Client: The target is EXORDIUM-like 6 (EXL6), a protein from Arabidopsis thaliana. What is its site like?

Consultant: It consists mostly of loops, with some strand residues, and mixes nonpolar and charged side chains. All structures and outcomes here are computational predictions, not assay results.

Client: Here is the target sequence: REPPSQIPNGTLDLSLLWYGQFTPTQKERVHDFIESLNFDAKEGLDPKVSAWWKVVESYQERFEVKDIYRQKKSNRTVAPRIKVKVVRSYVDEKMKYGKELTMGNGEKLVETAIGNMSKVVPVVLLSAQVRAHGVGFCDGTCQHNALAKIKGQKEPRRYIMVSNPEVECPGECAWPFHTADKGPRGMTYQPASGEVGADALVIQLATGLADLATNPDLTKSLFKSETTPYNDDVKKNHESSSMYIVDPATKCTRVFGSGAFPGFTGRIRVDPITGGAFNSHGINHLKFLIPSIWDPKTKSCWTPM

The starting design is a 96-residue minibinder: SPEELKLYILKEEIYFLEKIIKWLEELVREAEELGDPELIKFAERILELLEKLIKELEEALKKLGVDPEVEEAKEKLEELKKRIEELRKKLEELKE

This is the structural model for those sequences.
Amino acid sequence: REPPSQIPNGTLDLSLLWYGQFTPTQKERVHDFIESLNFDAKEGLDPKVSAWWKVVESYQERFEVKDIYRQKKSNRTVAPRIKVKVVRSYVDEKMKYGKELTMGNGEKLVETAIGNMSKVVPVVLLSAQVRAHGVGFCDGTCQHNALAKIKGQKEPRRYIMVSNPEVECPGECAWPFHTADKGPRGMTYQPASGEVGADALVIQLATGLADLATNPDLTKSLFKSETTPYNDDVKKNHESSSMYIVDPATKCTRVFGSGAFPGFTGRIRVDPITGGAFNSHGINHLKFLIPSIWDPKTKSCWTPM
Amino acid sequence: SPEELKLYILKEEIYFLEKIIKWLEELVREAEELGDPELIKFAERILELLEKLIKELEEALKKLGVDPEVEEAKEKLEELKKRIEELRKKLEELKE
């Protein structure tokens, strides 16, 4: 059976909803990152953002075998490309539902991001003024992949919600640009864009996009974990006979380069002019620090360096 | 030119190495003051990675042609290598 229908073959159309106030750098950084996913020029710099995205794309070949009753073998030797496009960008600076979002109000923002478009993936980006309840932010996750039931539609719609990592749990969601909340003393770095909230937002969005693309129906998991991320106190009291489902990018949380371990990013580079940390290149020679993703070929977190 | 680009990239990695070495020197000083074996283990693990990176950078610089900027980068890397050797000695003493 071919890839699930919620992510169109060959394209991933995003509808961005910016809820609250964001800086121009935050908006530019997100758009530049998304364009960089498609940028595959052959210039001789170290790993591109698109090289990372190719690992995500390779999962199209790996979902097929044990997915229940309807498998089909693919004759492809190279995974099909997934072109990522922003097809709508909507800004709600006035915060129609206020600063304290319920799950229900969050789903209404998803409906707004979808609008009349039948084949988009809504991405709701929350600014520093906003707290979203019930999604698990600050409790092991910094982005939220879910399904929402949309009035007038038969099928639930996949969406991503991203908190502002600079204010909501920066030690969890903005590391390594902020001191870590938990674990050993770690190295911190400067963001390549000059704004923690912009570069950390890209990290969380990248995780969300990778996890969505590798598990588009929220029905598959390549990995199970006995623990939740970043909530050691809760897991001490959890005698687990079940495994947590962990998506491929979430499995590699806080890994940015080879040799990473808790408190250390692994091998990355630092721009000697700006001091900004990065591990990949995008459009216009821009430098990004992006998270790793599990590579099933090597059975390790794929790192740019 | 391709060689100029390779050197630029290596300079970025050397700068990363220098920042980590400076941070690690502070961490080892803290580990000595506190006598904390977990900080010592953490520092050792970082040091192992830096030693491997230095070897890779040395080999990469040897493959570049003769150029004052290449020699400058080699000299910088040698300075960093000596700092790493001093850190290794310090950590061995602290394990006792």

What happens with tyrosine in place of the binder's Glu12?

Consultant: The variant ranks lower. Glu12, in helix 1, forms salt bridges with target Arg269 and Lys287. Tyrosine finds no lasting contact and the binder sits differently, suggesting that the negative charge helps position it.

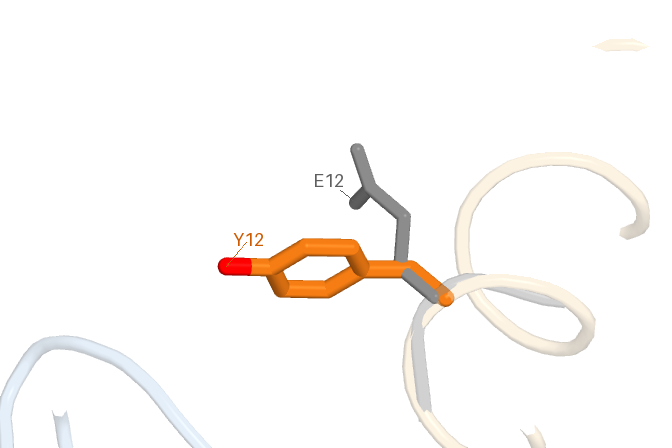
Tyrosine (orange) in place of Glu12 (gray), with the old binder overlaid on the new pose; target residues, where drawn in close-ups, are blue. These views use one predicted model apiece and draw its polar contacts as dashes; the text goes by what most predictions agree on, which may be fewer bonds.

Client: And lysine in place of Ile9?

Consultant: This is predicted to weaken binding greatly. Ile9, in helix 1, rests against target Arg269, whereas with lysine the binder cannot be placed reliably. Repulsion between the two positive side chains is a plausible cause.

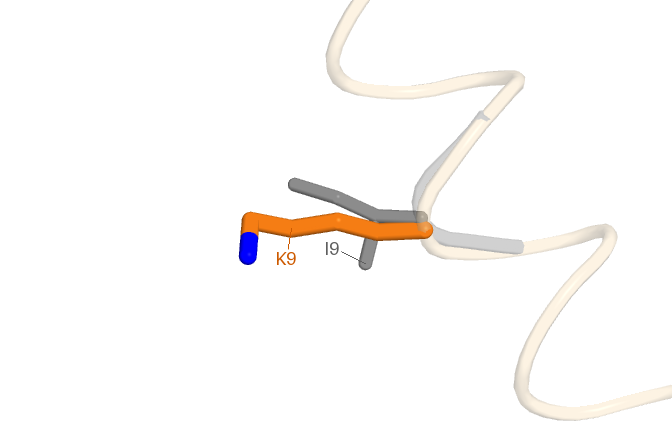
Lysine in place of Ile9, with the old binder overlaid on the new pose.

Client: What about glutamine in place of Ile9?

Consultant: It ranks far higher and becomes the parent sequence for subsequent mutations. Glutamine keeps the contact with target Arg269 and adds a hydrogen bond to the backbone of target Asp46, while binder Glu13 gains a salt bridge to that arginine. A neutral amide seems to suit this polar spot.

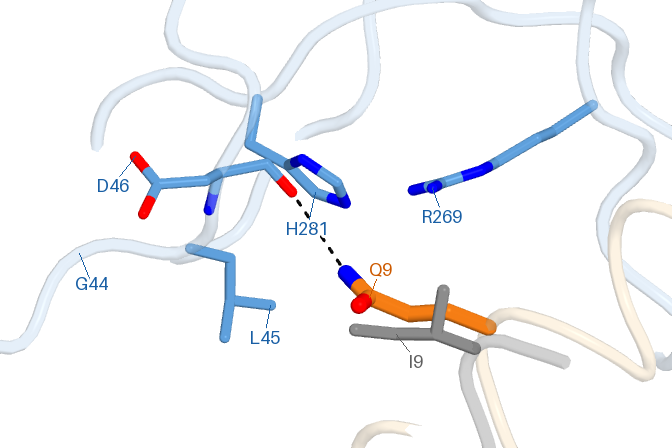
Glutamine in place of Ile9, with target Leu45, Asp46, Arg269 and His281.

Client: How does tyrosine in place of Phe16 fare?

Consultant: By the model, it is much less likely to bind. Phe16, in helix 1, lies against target Tyr189, Phe264 and the stretch from Arg267 to Val270. Tyrosine instead meets target Gly183 and Pro184 in a changed pose. Perhaps the original niche has no room for its hydroxyl.

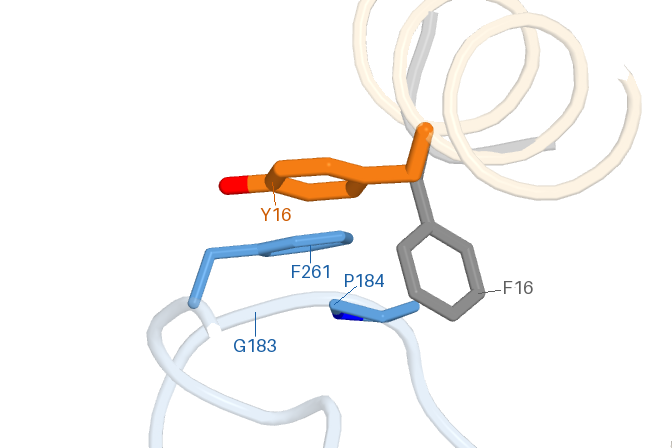
Tyrosine in place of Phe16, with target Gly183, Pro184 and Phe261, and the old binder overlaid on the new pose.

Client: And tyrosine in place of Glu30, with isoleucine in place of Arg45?

Consultant: The pair ranks slightly lower. In helix 1, Tyr30 still touches target Arg185 but gives up glutamate's salt bridge. In helix 2, Ile45 meets target Phe261 as arginine did. Binder Tyr8 also loses its hydrogen bond to target Lys287, though others form elsewhere. Neither mutation can be blamed alone.

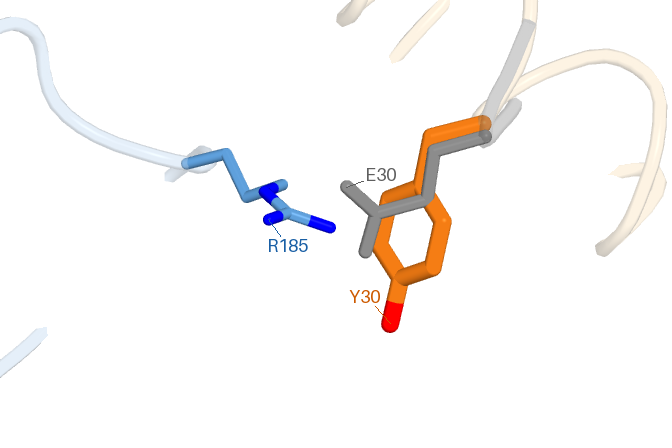
Tyrosine in place of Glu30, with target Arg185.

Client: What does glycine in place of Glu30 do?

Consultant: It is expected to reduce affinity sharply. The salt bridge to target Arg185 disappears, glycine offers no stable substitute, and the pose changes. Unlike tyrosine, glycine has no side chain to lay against the arginine, and it may also loosen the helix.

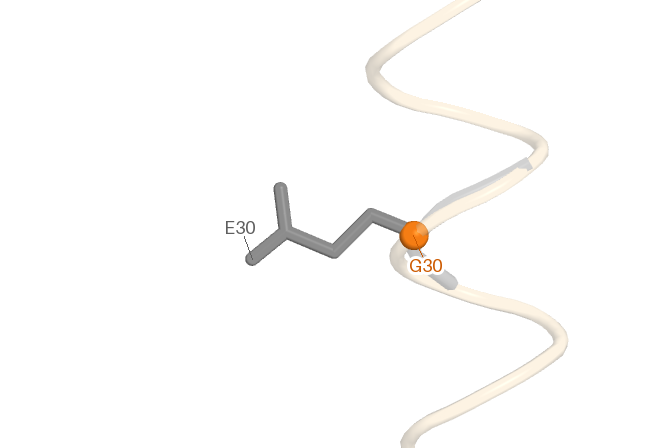
Glycine in place of Glu30, with the old binder overlaid on the new pose.

Client: What about tryptophan in place of Glu12, plus asparagine in place of Trp23?

Consultant: That variant ranks far lower. The binder shifts, and position 12 trades its salt bridges for contact with target Lys236. Position 23, also in helix 1, leaves target Gly186 and Met187 for Phe264. Losing the acid probably matters, as with tyrosine, but both mutations may contribute.

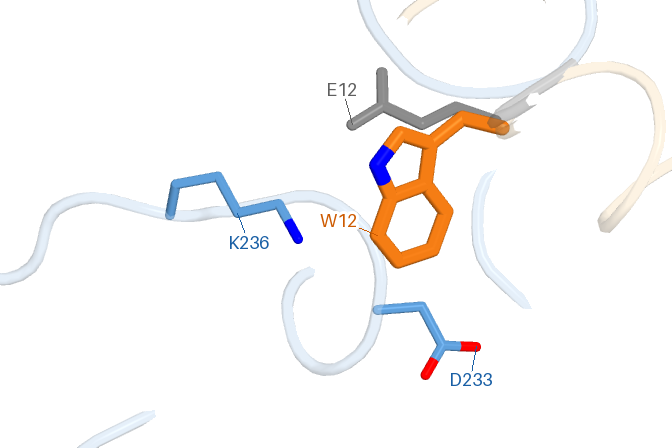
Tryptophan in place of Glu12, with target Asp233 and Lys236, and the old binder overlaid on the new pose.

Client: And histidine in place of Trp23, with aspartate in place of Phe42?

Consultant: Together they are predicted to strengthen binding, and both join the parent sequence. Histidine keeps tryptophan's contacts with target Gly186 and Met187 and adds a hydrogen bond to that glycine's backbone. Asp42, in helix 2, retains target Pro184 and Phe261 but loses Arg185 and Gly263. Smaller polar groups may suit these loops, although the credit cannot be divided.

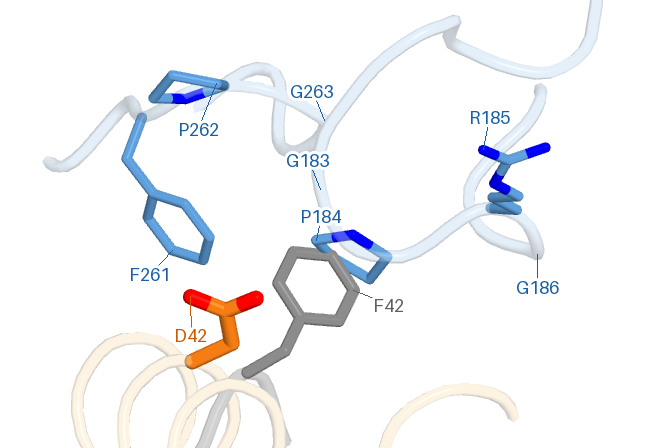
Aspartate in place of Phe42, with target Pro184, Arg185, Phe261 and Gly263.

Client: How about tyrosine in place of Ile46?

Consultant: This mutation is predicted to diminish binding. Either side chain reaches target Met187, Phe261 and Phe264 from helix 2, so those contacts do not explain it. The larger ring may disturb its neighbours: binder His23 loses its hydrogen bond, and binder Ile20 leaves target Tyr189.

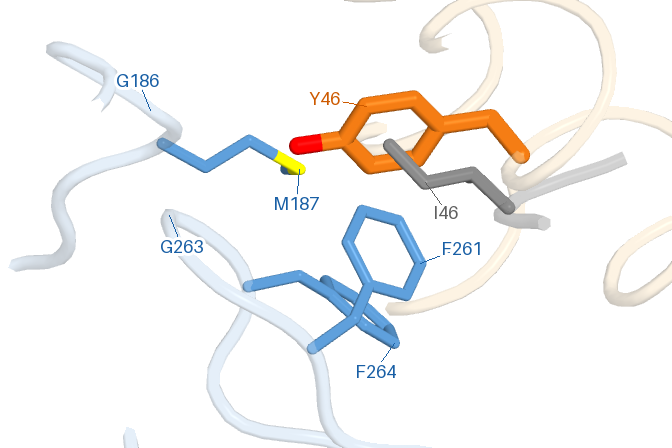
Tyrosine in place of Ile46, with target Met187, Phe261 and Phe264.

Client: And methionine in place of Asp42, with asparagine in place of Leu49?

Consultant: The variant ranks about the same, so the parent sequence stays. Met42 adds target Gly183 to aspartate's contacts. Asn49, also in helix 2, keeps leucine's contact with target Phe264 and adds Gly259. A charge at binder position 42 appears dispensable.

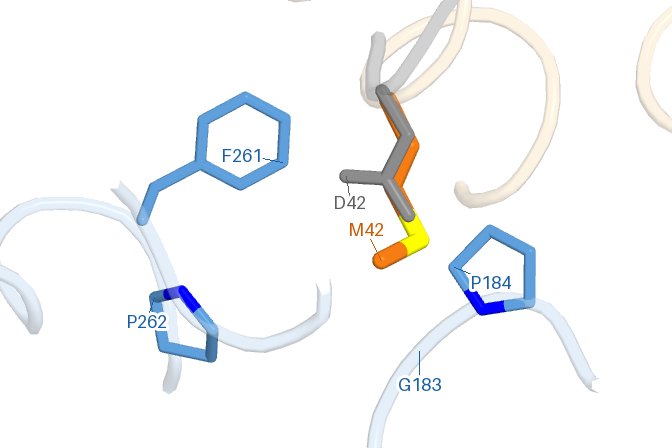
Methionine in place of Asp42, with target Gly183, Pro184 and Phe261.

Client: What comes of leucine in place of Lys19, with phenylalanine in place of Leu49?

Consultant: The pair is expected to enhance affinity and enters the parent sequence. Position 19, in helix 1, switches from target Tyr189 to Val270. Phe49 keeps target Phe264 and also reaches Gly266 and Arg267. Better nonpolar packing at either position could be responsible. The gain comes even though binder Glu12 loses its salt bridge to target Arg269.

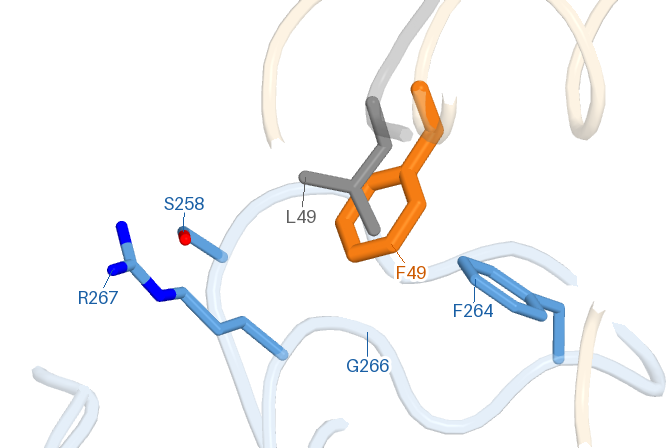
Phenylalanine in place of Leu49, with target Ser258, Phe264, Gly266 and Arg267.

Client: And serine in place of His23, with aspartate in place of Glu56?

Consultant: Predicted binding is essentially unchanged, and neither is kept. Serine preserves the hydrogen bond to the backbone of target Gly186, while Asp56, in helix 2, preserves the salt bridge to target Arg267. The shorter side chains apparently do the same jobs.

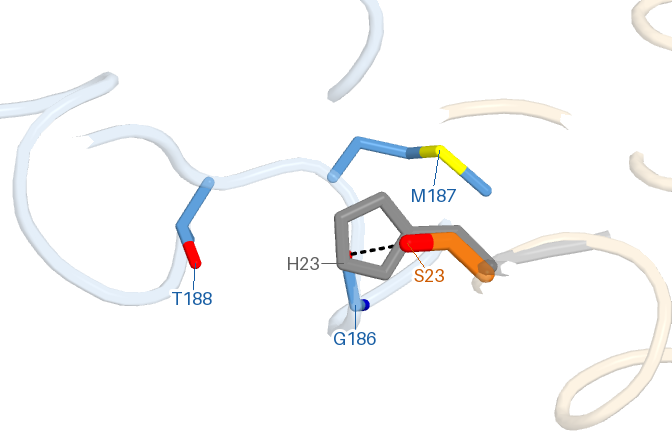
Serine in place of His23, with target Gly186, Met187 and Thr188.

Client: What about arginine in place of His23, with asparagine in place of Phe49?

Consultant: This ranks roughly level with the parent sequence, which stands. Arg23 hydrogen-bonds to the target backbone at Thr188 as well as Gly186. Asn49 keeps target Phe264, loses Gly266 and Arg267, and bonds to the backbone of Gly259. New hydrogen bonds may offset lost packing.

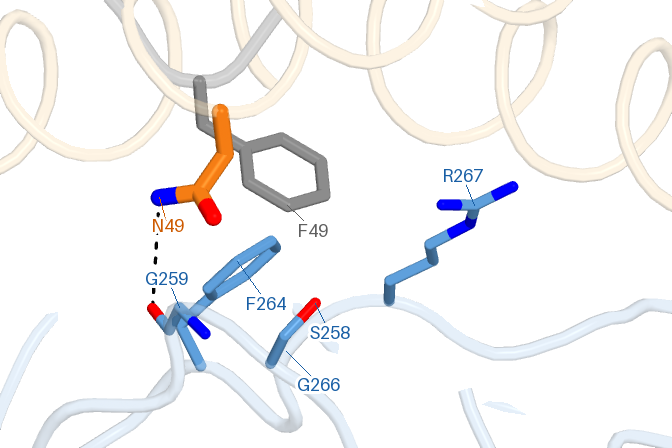
Asparagine in place of Phe49, with target Gly259, Phe264, Gly266 and Arg267.

Client: And asparagine in place of Phe16?

Consultant: By the model, it is about as likely to bind, and it is not carried forward. Asparagine loses the ring's contacts with target Arg267 and Arg269 but keeps Tyr189, Ile268 and Val270, hydrogen-bonding to Tyr189 and the Ile268 backbone. Given the tyrosine variant, fit seems to matter more here than aromatic character.

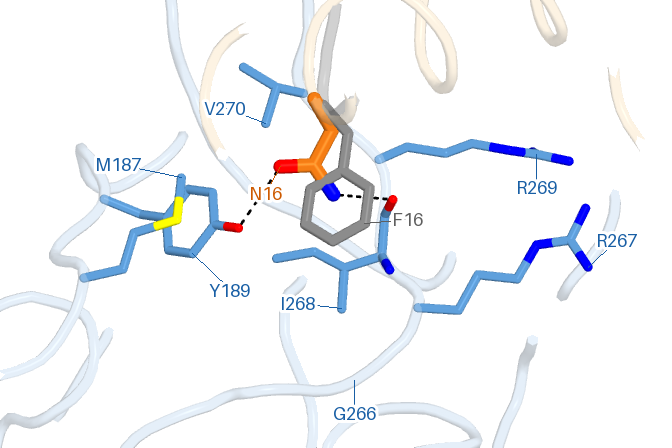
Asparagine in place of Phe16, with target Tyr189, Ile268 and Val270.

Client: Which design is best overall?

Consultant: The one with glutamine in place of Ile9, leucine in place of Lys19, histidine in place of Trp23, aspartate in place of Phe42 and phenylalanine in place of Leu49. It ranks far higher than the start, with a confidently predicted interface.

Its sequence is: SPEELKLYQLKEEIYFLELIIKHLEELVREAEELGDPELIKDAERILEFLEKLIKELEEALKKLGVDPEVEEAKEKLEELKKRIEELRKKLEELKE

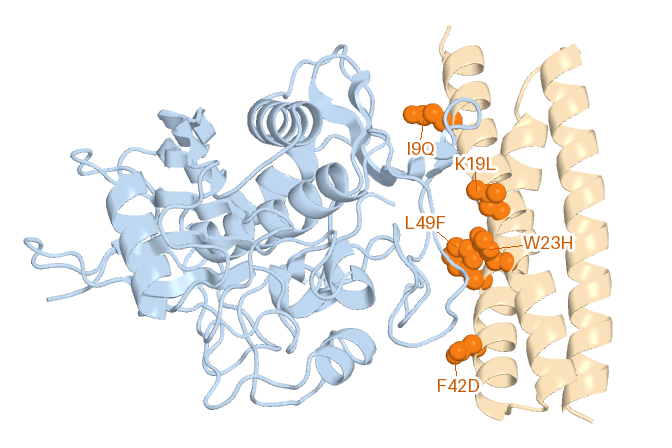
The final complex, with the target pale blue, the binder pale orange and side chains that differ from the start as orange spheres.

Client: So what does this target want from a binder?

Consultant: The predictions favor acids facing the target's basic residues: binder Glu12 at Lys287, Glu13 at Arg267 and Arg269, and glutamate or aspartate at position 56 beside Arg267. They also favor hydrogen bonds to target loop backbones, from glutamine at binder position 9, the clearest single gain, and from histidine, serine or arginine at 23.

For packing, they favor binder Phe16 or Asn16 against target Tyr189 and Val270, binder Ile46 against target Phe261 and Phe264, and the binder pair Leu19 and Phe49. Binder positions 42 and 49 seem tolerant, judging from paired mutations. The predictions argue against lysine at 9, aromatic rings at 12, tyrosine at 16 or 46, and glycine at 30.